# Side-chain changes in an antibody Fv modelled against a VOC domain-containing protein

Target, a VOC domain-containing protein: MASTWDWLVVDCANPRALAEFWSRVLNFKILEEDAESVSLGMDEGTFPKILFLRTPDPKTGKNRLHLDLTPDDQAAEVERICALGARRVDIGQGEQSWVVLADPEGNEFCVLRGQGG

Starting Fv, with heavy (HC) and light (LC) chains each numbered sequentially: VH: DVQLQESGPSLVKPSQTLSLTCSVTGDSVTSHTSSWIRKFPGNRLEYMGYVRPVGIIYYNPSLKSRISITRDTSKNQYYLDLNSVTTEDTATYYCANGLLGYWGQGTLVTVSA VL: DIVLTQSPATLSVTPGNSVSLSCRASQSVEDYLHWYQQKSHESPRLLIKYANKLDSGIPSRFSGSGSGTDFTLSINSVETEDFGMYFCQQSNSAPFTFGGGTKLEIK

Computed backbone of the complex, before any changes:
Amino acid sequence: MASTWDWLVVDCANPRALAEFWSRVLNFKILEEDAESVSLGMDEGTFPKILFLRTPDPKTGKNRLHLDLTPDDQAAEVERICALGARRVDIGQGEQSWVVLADPEGNEFCVLRGQGG
Amino acid sequence: DVQLQESGPSLVKPSQTLSLTCSVTGDSVTSHTSSWIRKFPGNRLEYMGYVRPVGIIYYNPSLKSRISITRDTSKNQYYLDLNSVTTEDTATYYCANGLLGYWGQGTLVTVSA
Amino acid sequence: DIVLTQSPATLSVTPGNSVSLSCRASQSVEDYLHWYQQKSHESPRLLIKYANKLDSGIPSRFSGSGSGTDFTLSINSVETEDFGMYFCQQSNSAPFTFGGGTKLEIK
Repeated sequence: MASTWDWLVVDCANPRALAEFWSRVLNFKILEEDAESVSLGMDEGTFPKILFLRTPDPKTGKNRLHLDLTPDDQAAEVERICALGARRVDIGQGEQSWVVLADPEGNEFCVLRGQGG
Repeated sequence: DVQLQESGPSLVKPSQTLSLTCSVTGDSVTSHTSSWIRKFPGNRLEYMGYVRPVGIIYYNPSLKSRISITRDTSKNQYYLDLNSVTTEDTATYYCANGLLGYWGQGTLVTVSA
Repeated sequence: DIVLTQSPATLSVTPGNSVSLSCRASQSVEDYLHWYQQKSHESPRLLIKYANKLDSGIPSRFSGSGSGTDFTLSINSVETEDFGMYFCQQSNSAPFTFGGGTKLEIK
């Protein structure tokens, strides 16, 4: 039997602030929150979910795992996500069809070229 | 509907281990934080500990050497073991889920010789 | 440990009147402060979460305010079913802690 992927765990300095950013990017709900931990999901019963956990450890290099997001319109979505607190970053990717952003805590992720249905 | 139900002994002798089960229906024990709380005579509440959805466990330091919280996801249950009990552990024990929005009905455990 | 001090310990009120219950934290809990009601022979019931957010199904006569160290639960026009114990609880720092409670009783 194979495993089921249920949770993505993101270590961070400020779980609330980072979870609020990602809840707006993904249109996910905050399911449970205290000062040490915030969980996100589409709803209470739907997996996978995301858990933001407080850590004292700083980020010291580029992430080796990252999310890829597929938008309806790449340019509009990049503008929207940056207005929420992301920034464009150059991690050596060169010119590509995807855009590399960093979240408010510097975690890199990609916004792919949108594909209409 | 989410429902929680505590089960276990109502009487435990000093120095023994108090073992309780929380059975959960209507939700998975892996969806929300699963907690144990107790209420002493005189209406004082104590947060004993929890297990987070991903399995991270926290114990109140006042109980750390005596408490164990475990779960069985296949049975949708979680458990409390409290070792070396004394009469001061006499309380109503609750299991609760999420931001403590769902509580079991509570089970009174008396520790007496 | 963060100590939550509730006052008054007992509050006597005639139904129809409004009351406010206080919870003071020994250090800031931001808005990670929650209010519970417990009636005789019942389990605690979540009323207010994150200082001021009404839980689903809770009557609108309940409201919460405050942040940091000073928090208030208000009951507008107390009804007979509101009598019982009220507890605050913080989830800002483990161990999570409860206040000592306020008993709301009929005058």

All structures and effects on binding described here are computed estimates, and none has been measured.

## 1. HC Thr33 and LC Asp31

Proline in place of HC Thr33 (CDR-H1), with asparagine in place of LC Asp31 (CDR-L1), is predicted to impair binding severely. In the starting design, the threonine hydrogen-bonds to target Glu32 through side chain and backbone, and the aspartate forms a salt bridge with target Arg16. Proline has neither a hydroxyl nor a backbone NH, and asparagine is uncharged, so either loss could matter. The candidate cannot be placed reliably on the target.

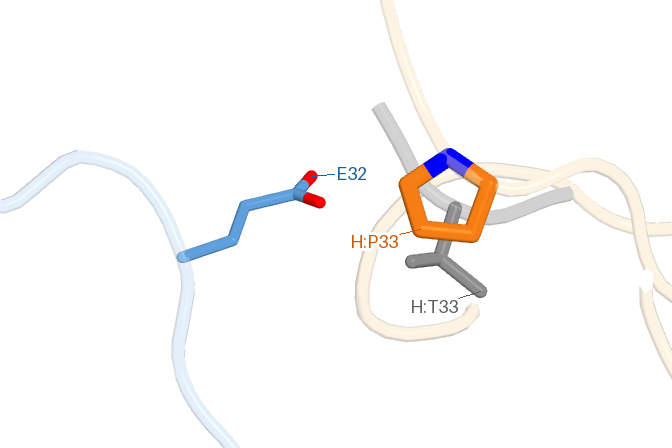
Proline in place of HC Thr33 near target Glu32, with the old side chain gray, the new one orange and target residues blue. Each close-up shows one of several predicted models, with close polar atoms joined by dashes; some don't hold up in repeat predictions, and the text doesn't count them.

## 2. HC Leu99, LC Asp31 and LC Tyr32

The calculation strongly disfavors proline in place of HC Leu99 (CDR-H3), alanine in place of LC Asp31 and glycine in place of LC Tyr32 (CDR-L1). The leucine only grazes the target, but the tyrosine covers target Arg16, Glu33, Asp34 and Ala35, hydrogen-bonding to the first two. Removing that ring and the neighboring salt bridge plausibly explains why no dependable complex emerges, though proline may also distort CDR-H3.

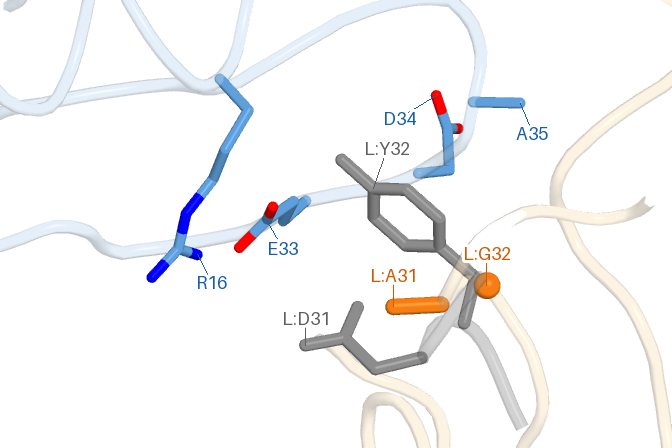
Glycine in place of LC Tyr32 and alanine in place of LC Asp31, with target Arg16, Glu33, Asp34 and Ala35.

## 3. LC Tyr32 and LC Ser91

Tryptophan in place of LC Tyr32, with tyrosine in place of LC Ser91 (CDR-L3), is predicted to improve binding greatly. Tryptophan covers the same target residues without the tyrosine's hydrogen bonds. LC Tyr91, like serine, rests on target Asp34 and makes a backbone hydrogen bond with target Ala35. HC Leu99 now packs against target Glu32 and Glu33, and the LC Asn92 backbone bonds to target Arg54. The larger rings may fit this surface more snugly. Both are carried forward, making this candidate the current lead.

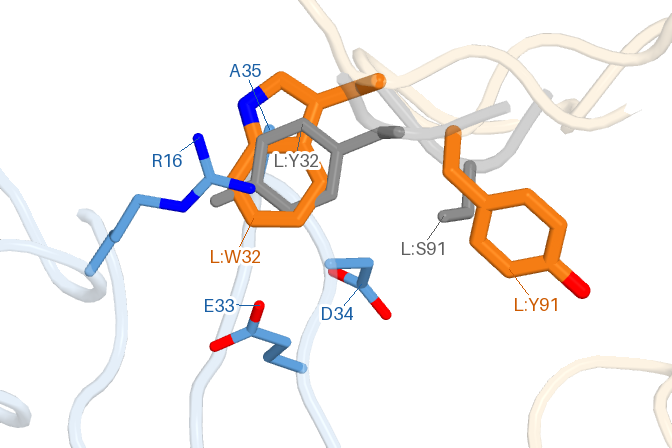
Tryptophan in place of LC Tyr32 and tyrosine in place of LC Ser91, with target Arg16, Glu33, Asp34 and Ala35.

## 4. HC Ser31 and LC Tyr50

Arginine in place of HC Ser31 (CDR-H1) and histidine in place of LC Tyr50 (CDR-L2) are together expected to hurt. Like serine, the arginine only brushes target Glu44. Histidine keeps the tyrosine's packing on target Glu33 and adds a hydrogen bond, while LC Phe96 loses contact with target Glu36. These mixed shifts do not clearly explain the result.

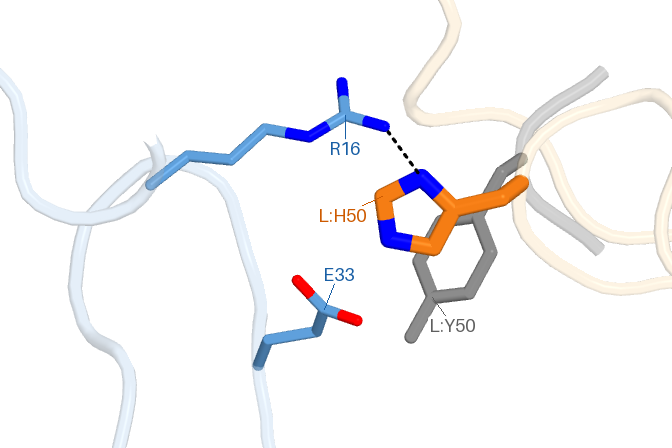
Histidine in place of LC Tyr50, with target Arg16 and Glu33.

## 5. HC Leu99 and LC Tyr50

A weaker binder is expected with phenylalanine in place of HC Leu99 and valine in place of LC Tyr50. Phenylalanine keeps the contact with target Glu32 but trades Glu33 for Asp34. Valine, apparently too short, also gives up target Glu33. Hydrogen bonds to target Glu44, Ala35 and Arg54 disappear too, suggesting a looser fit overall.

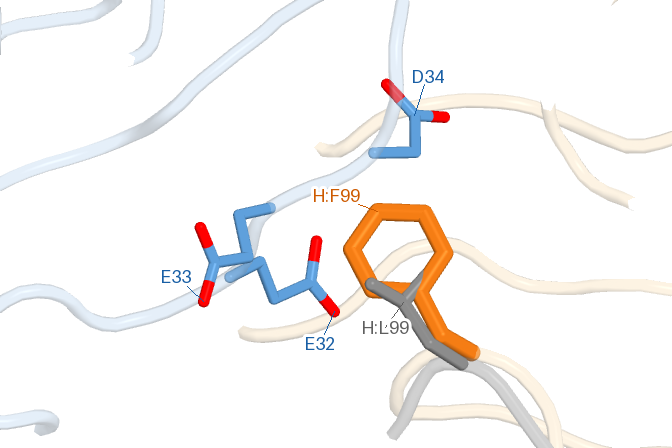
Phenylalanine in place of HC Leu99, with target Glu32, Glu33 and Asp34.

## 6. HC Asp27, HC His32 and LC Asn92

Tyrosine in place of HC Asp27 and arginine in place of HC His32 (both CDR-H1), with aspartate in place of LC Asn92 (CDR-L3), are disfavored by the calculation. Tyrosine removes a like charge near target Glu44, and arginine turns the histidine's hydrogen bond to that residue into a salt bridge. Aspartate retains the backbone bond to target Arg54 and packs on target Ala35. The contacts look favorable and leave the outcome unexplained.

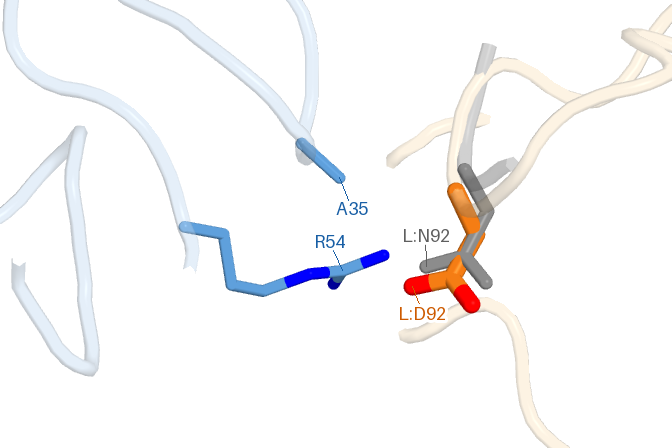
Aspartate in place of LC Asn92, with target Ala35 and Arg54.

## 7. HC Val54 and LC Asp31

Tryptophan in place of both HC Val54 (CDR-H2) and LC Asp31 is expected to hurt badly. The valine sits against target Trp7 and Leu51, a hydrophobic patch on the strands where an indole may be too bulky. The second change also removes the charge that pairs with target Arg16. With no trustworthy binding geometry, neither can be singled out.

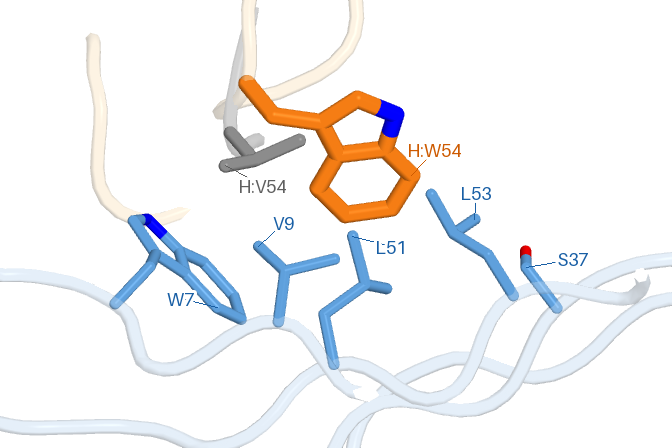
Tryptophan in place of HC Val54, with target Trp7, Val9, Ser37, Leu51 and Leu53.

## 8. HC Val54 and LC Trp32

With tyrosine in place of HC Val54 and glutamine in place of LC Trp32, the candidate is expected to be a much weaker binder. Its position on the target is uncertain. A large ring may again crowd target Trp7 and Leu51, while flexible glutamine probably cannot replace the flat surface that tryptophan lays over target Arg16 and Glu33 to Ala35.

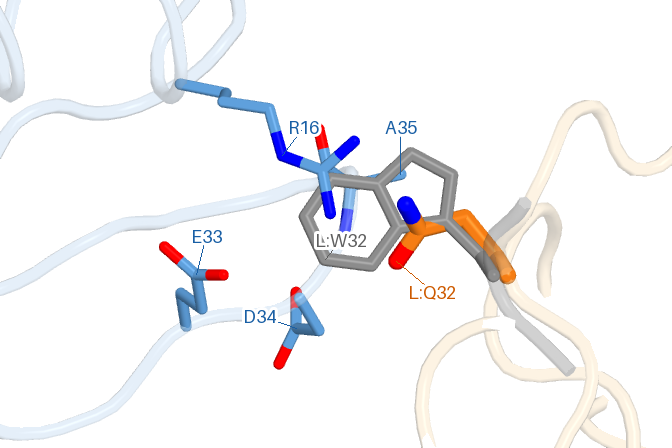
Glutamine in place of LC Trp32, laid onto the earlier design's pose, with target Arg16, Glu33, Asp34 and Ala35.

## 9. HC His32 and HC Leu99

The calculation favors arginine in place of HC His32 combined with histidine in place of HC Leu99. Whereas leucine only packs, HC His99 lies against target Glu32 and Asp34 and hydrogen-bonds to Asp34 and the Glu33 backbone. A polar ring plausibly suits this acidic strand better. HC Arg32 gives up the hydrogen bond to target Glu44 and makes little contact here, while HC Tyr50 and HC Arg52 (CDR-H2) gain a hydrogen bond and a salt bridge, respectively, to target Glu36. Both changes enter the current lead.

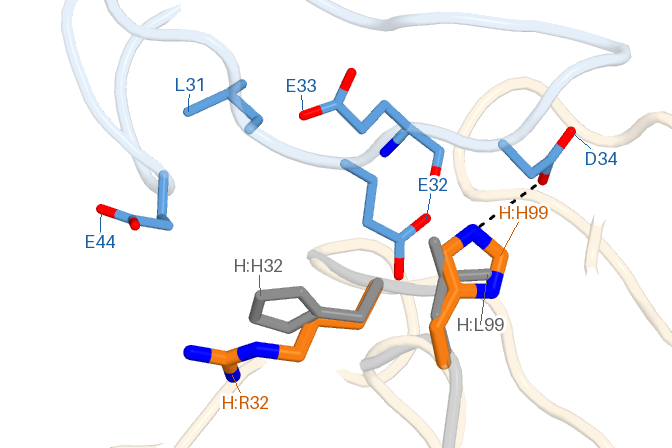
Histidine in place of HC Leu99 and arginine in place of HC His32, with target Leu31, Glu32, Glu33, Asp34 and Glu44.

## 10. HC Ser31 and LC Ser93

Leucine in place of HC Ser31, with glycine in place of LC Ser93 (CDR-L3), is predicted to leave binding about the same. Both serines make only glancing contacts. Leucine finds target Phe47, and glycine stays marginally near target Glu36, suggesting that both positions are peripheral. Neither change is kept.

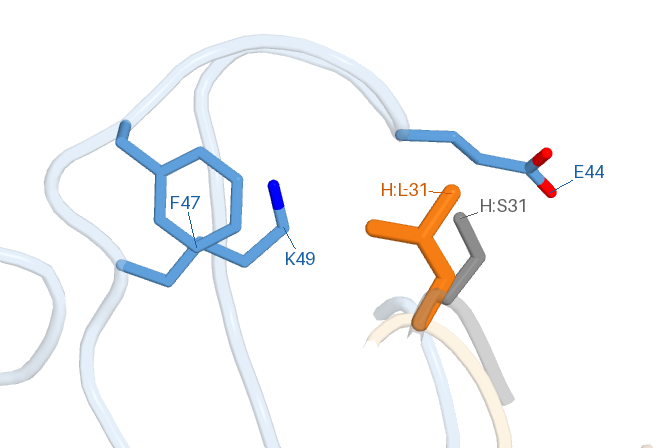
Leucine in place of HC Ser31, with target Glu44, Phe47 and Lys49.

## 11. HC Gly98, LC Tyr50 and LC Tyr91

Glutamate in place of HC Gly98 (CDR-H3), leucine in place of LC Tyr50 and asparagine in place of LC Tyr91 are predicted to impair binding. Glutamate brings negative charge toward target Glu32, though contact remains slight, and leucine loses the packing on target Glu33. Asparagine preserves the contacts with target Asp34 and Ala35. The heavy chain's polar links to target Asp34 through HC His99, and to target Glu36, are lost and may account for the decline.

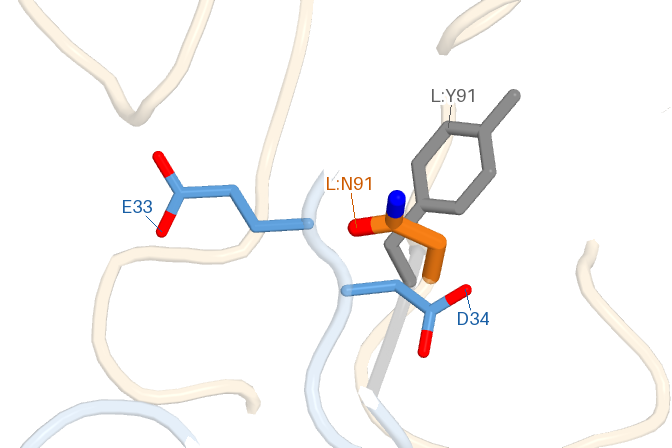
Asparagine in place of LC Tyr91, with target Glu33 and Asp34.

## 12. HC Leu100, LC Asn92 and LC Phe96

Lysine in place of HC Leu100 (CDR-H3), glutamate in place of LC Asn92 and tryptophan in place of LC Phe96 (CDR-L3) are together expected to help. Glutamate keeps the asparagine's contacts and adds a salt bridge to target Arg54, which the shorter aspartate of candidate 6 does not make. Tryptophan rests on target Asp34 instead of Glu36, and HC Asn97 gains a hydrogen bond to target Glu32. Like leucine, the lysine has no persistent contact, though its charge may complement the acidic surface. All three join the current lead, their individual contributions unresolved.

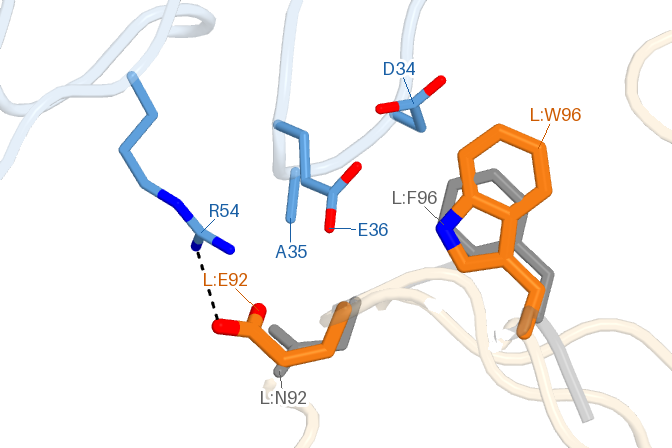
Glutamate in place of LC Asn92 and tryptophan in place of LC Phe96, with target Asp34, Ala35, Glu36 and Arg54.

## 13. LC Asp31 and LC Ala94

Leucine in place of LC Asp31, with arginine in place of LC Ala94 (CDR-L3), is strongly disfavored by the calculation. Leucine forfeits the salt bridge to target Arg16, which now contacts LC Tyr50 and lies near the like-charged LC Lys53. Arginine loses the alanine's backbone hydrogen bond to target Glu36 and forms no salt bridge. Heavy-chain bonds to target Glu32 and Glu36 also lapse, so the disruption appears widespread.

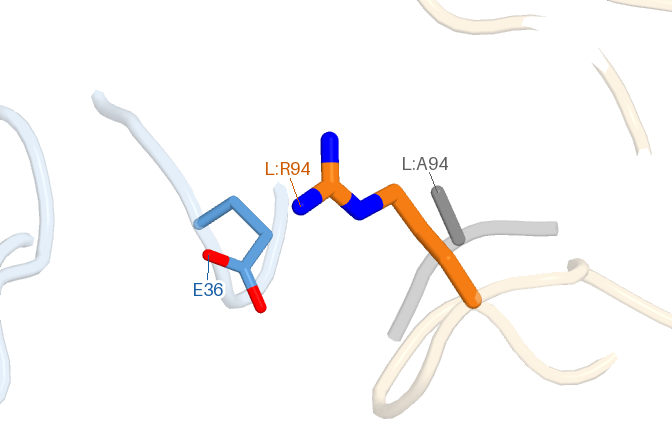
Arginine in place of LC Ala94, with target Glu36.

## 14. HC Asp27 and LC Tyr50

The candidate with asparagine in place of HC Asp27 and arginine in place of LC Tyr50 is expected to be a weaker binder. Asparagine converts a like-charge approach to target Glu44 into a hydrogen bond. Arginine exchanges the tyrosine's packing and hydrogen bond to the target Glu33 backbone for a salt bridge with that residue, but sits close to target Arg16. Repulsion and the missing ring may outweigh the gains.

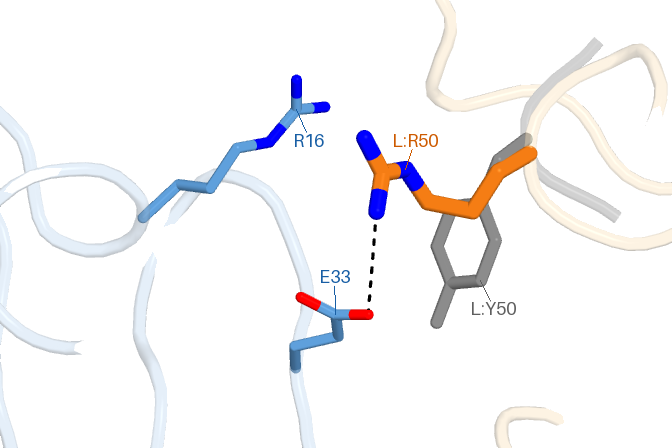
Arginine in place of LC Tyr50, with target Arg16 and Glu33.

## 15. HC Tyr50, HC Asn97 and HC His99

Binding is predicted to be sharply impaired by phenylalanine in place of HC Tyr50 and valine in place of both HC Asn97 (CDR-H3) and HC His99. The original side chains hydrogen-bond to target Glu36, Glu32 and Asp34, respectively. Of their replacements, only HC Val99 stays in steady contact, packing on target Glu32 and bonding to it through the backbone. Depriving these carboxylates of side-chain donors is the likely cost.

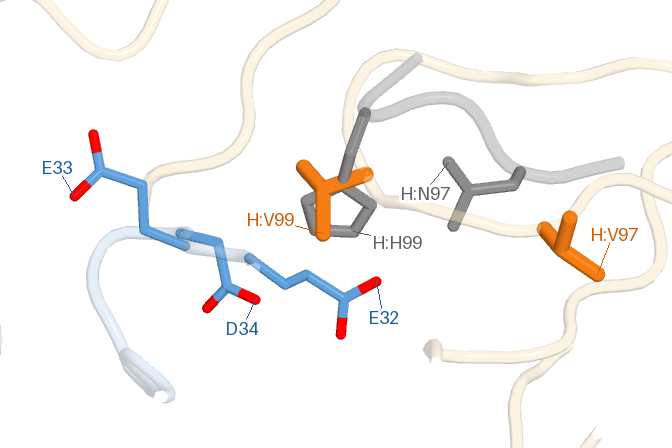
Valine in place of HC His99 and HC Asn97, with target Glu32, Glu33 and Asp34.

## 16. LC Asp31, LC Glu92 and LC Ala94

Proline in place of LC Asp31, isoleucine in place of LC Glu92 and lysine in place of LC Ala94 are expected to hurt substantially. The salt bridges to target Arg16 and Arg54 both vanish, as do heavy-chain hydrogen bonds to target Glu32 and Glu36. Lysine trades the alanine's backbone bond for a salt bridge with target Glu36, which apparently cannot compensate.

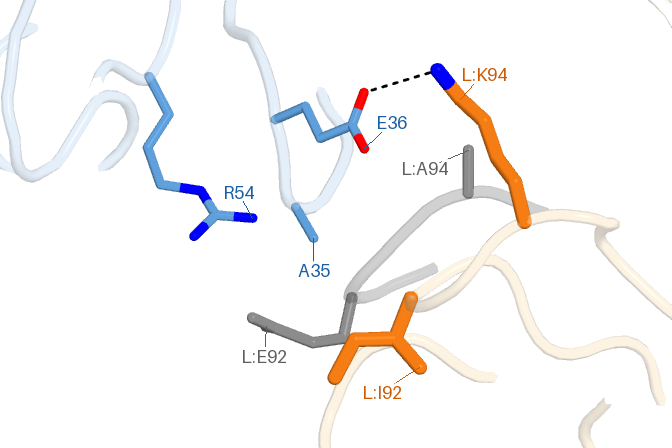
Isoleucine in place of LC Glu92 and lysine in place of LC Ala94, with target Ala35, Glu36 and Arg54.

## The resulting design and the target's preferences

Candidate 12 is the best overall, with a confidently modelled interface and much stronger predicted binding than the start. It carries HC Arg32, His99 and Lys100, and LC Trp32, Tyr91, Glu92 and Trp96.

Its sequence: VH: DVQLQESGPSLVKPSQTLSLTCSVTGDSVTSRTSSWIRKFPGNRLEYMGYVRPVGIIYYNPSLKSRISITRDTSKNQYYLDLNSVTTEDTATYYCANGHKGYWGQGTLVTVSA VL: DIVLTQSPATLSVTPGNSVSLSCRASQSVEDWLHWYQQKSHESPRLLIKYANKLDSGIPSRFSGSGSGTDFTLSINSVETEDFGMYFCQQYESAPWTFGGGTKLEIK

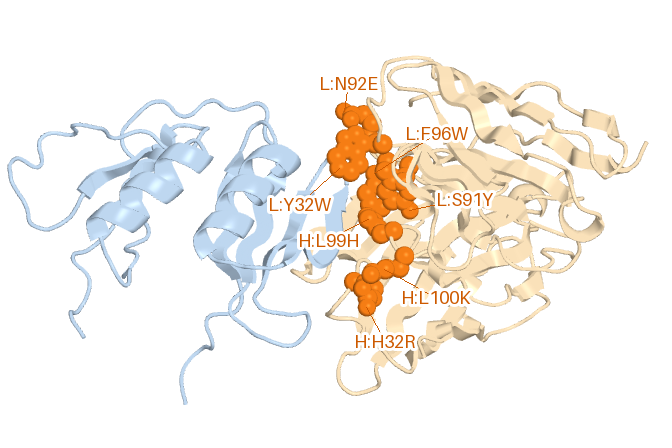
The final complex, with the target pale blue, the binder pale orange and side chains that differ from the start as orange spheres.

The predictions favor a binder that surrounds the target's largely acidic stretch from Glu32 to Glu36 with donors and aromatic rings. Polar side chains at HC Thr33, Tyr50, Arg52, Asn97 and His99 meet its carboxylates, while LC Trp32, Tyr50, Tyr91 and Trp96 pack against it. The target's Arg16 and Arg54 call for acidic partners, supplied by LC Asp31 and LC Glu92. Compact hydrophobic residues, HC Pro53, Val54 and Ile56, cover target Trp7, Leu51 and Leu53. HC Arg32 pairs with target Glu44 in the final model, but this contact varies and its value is uncertain.

Because changes are always combined, the cautions are inferences. The calculation disfavors every candidate that replaces LC Asp31 or LC Tyr50, puts a large ring at HC 54, removes the aromatic ring at LC 32 or puts a long basic side chain at LC 94. It also disfavors stripping the heavy chain of its donors, and an added salt bridge offers no assurance of better predicted binding when existing contacts are sacrificed for it.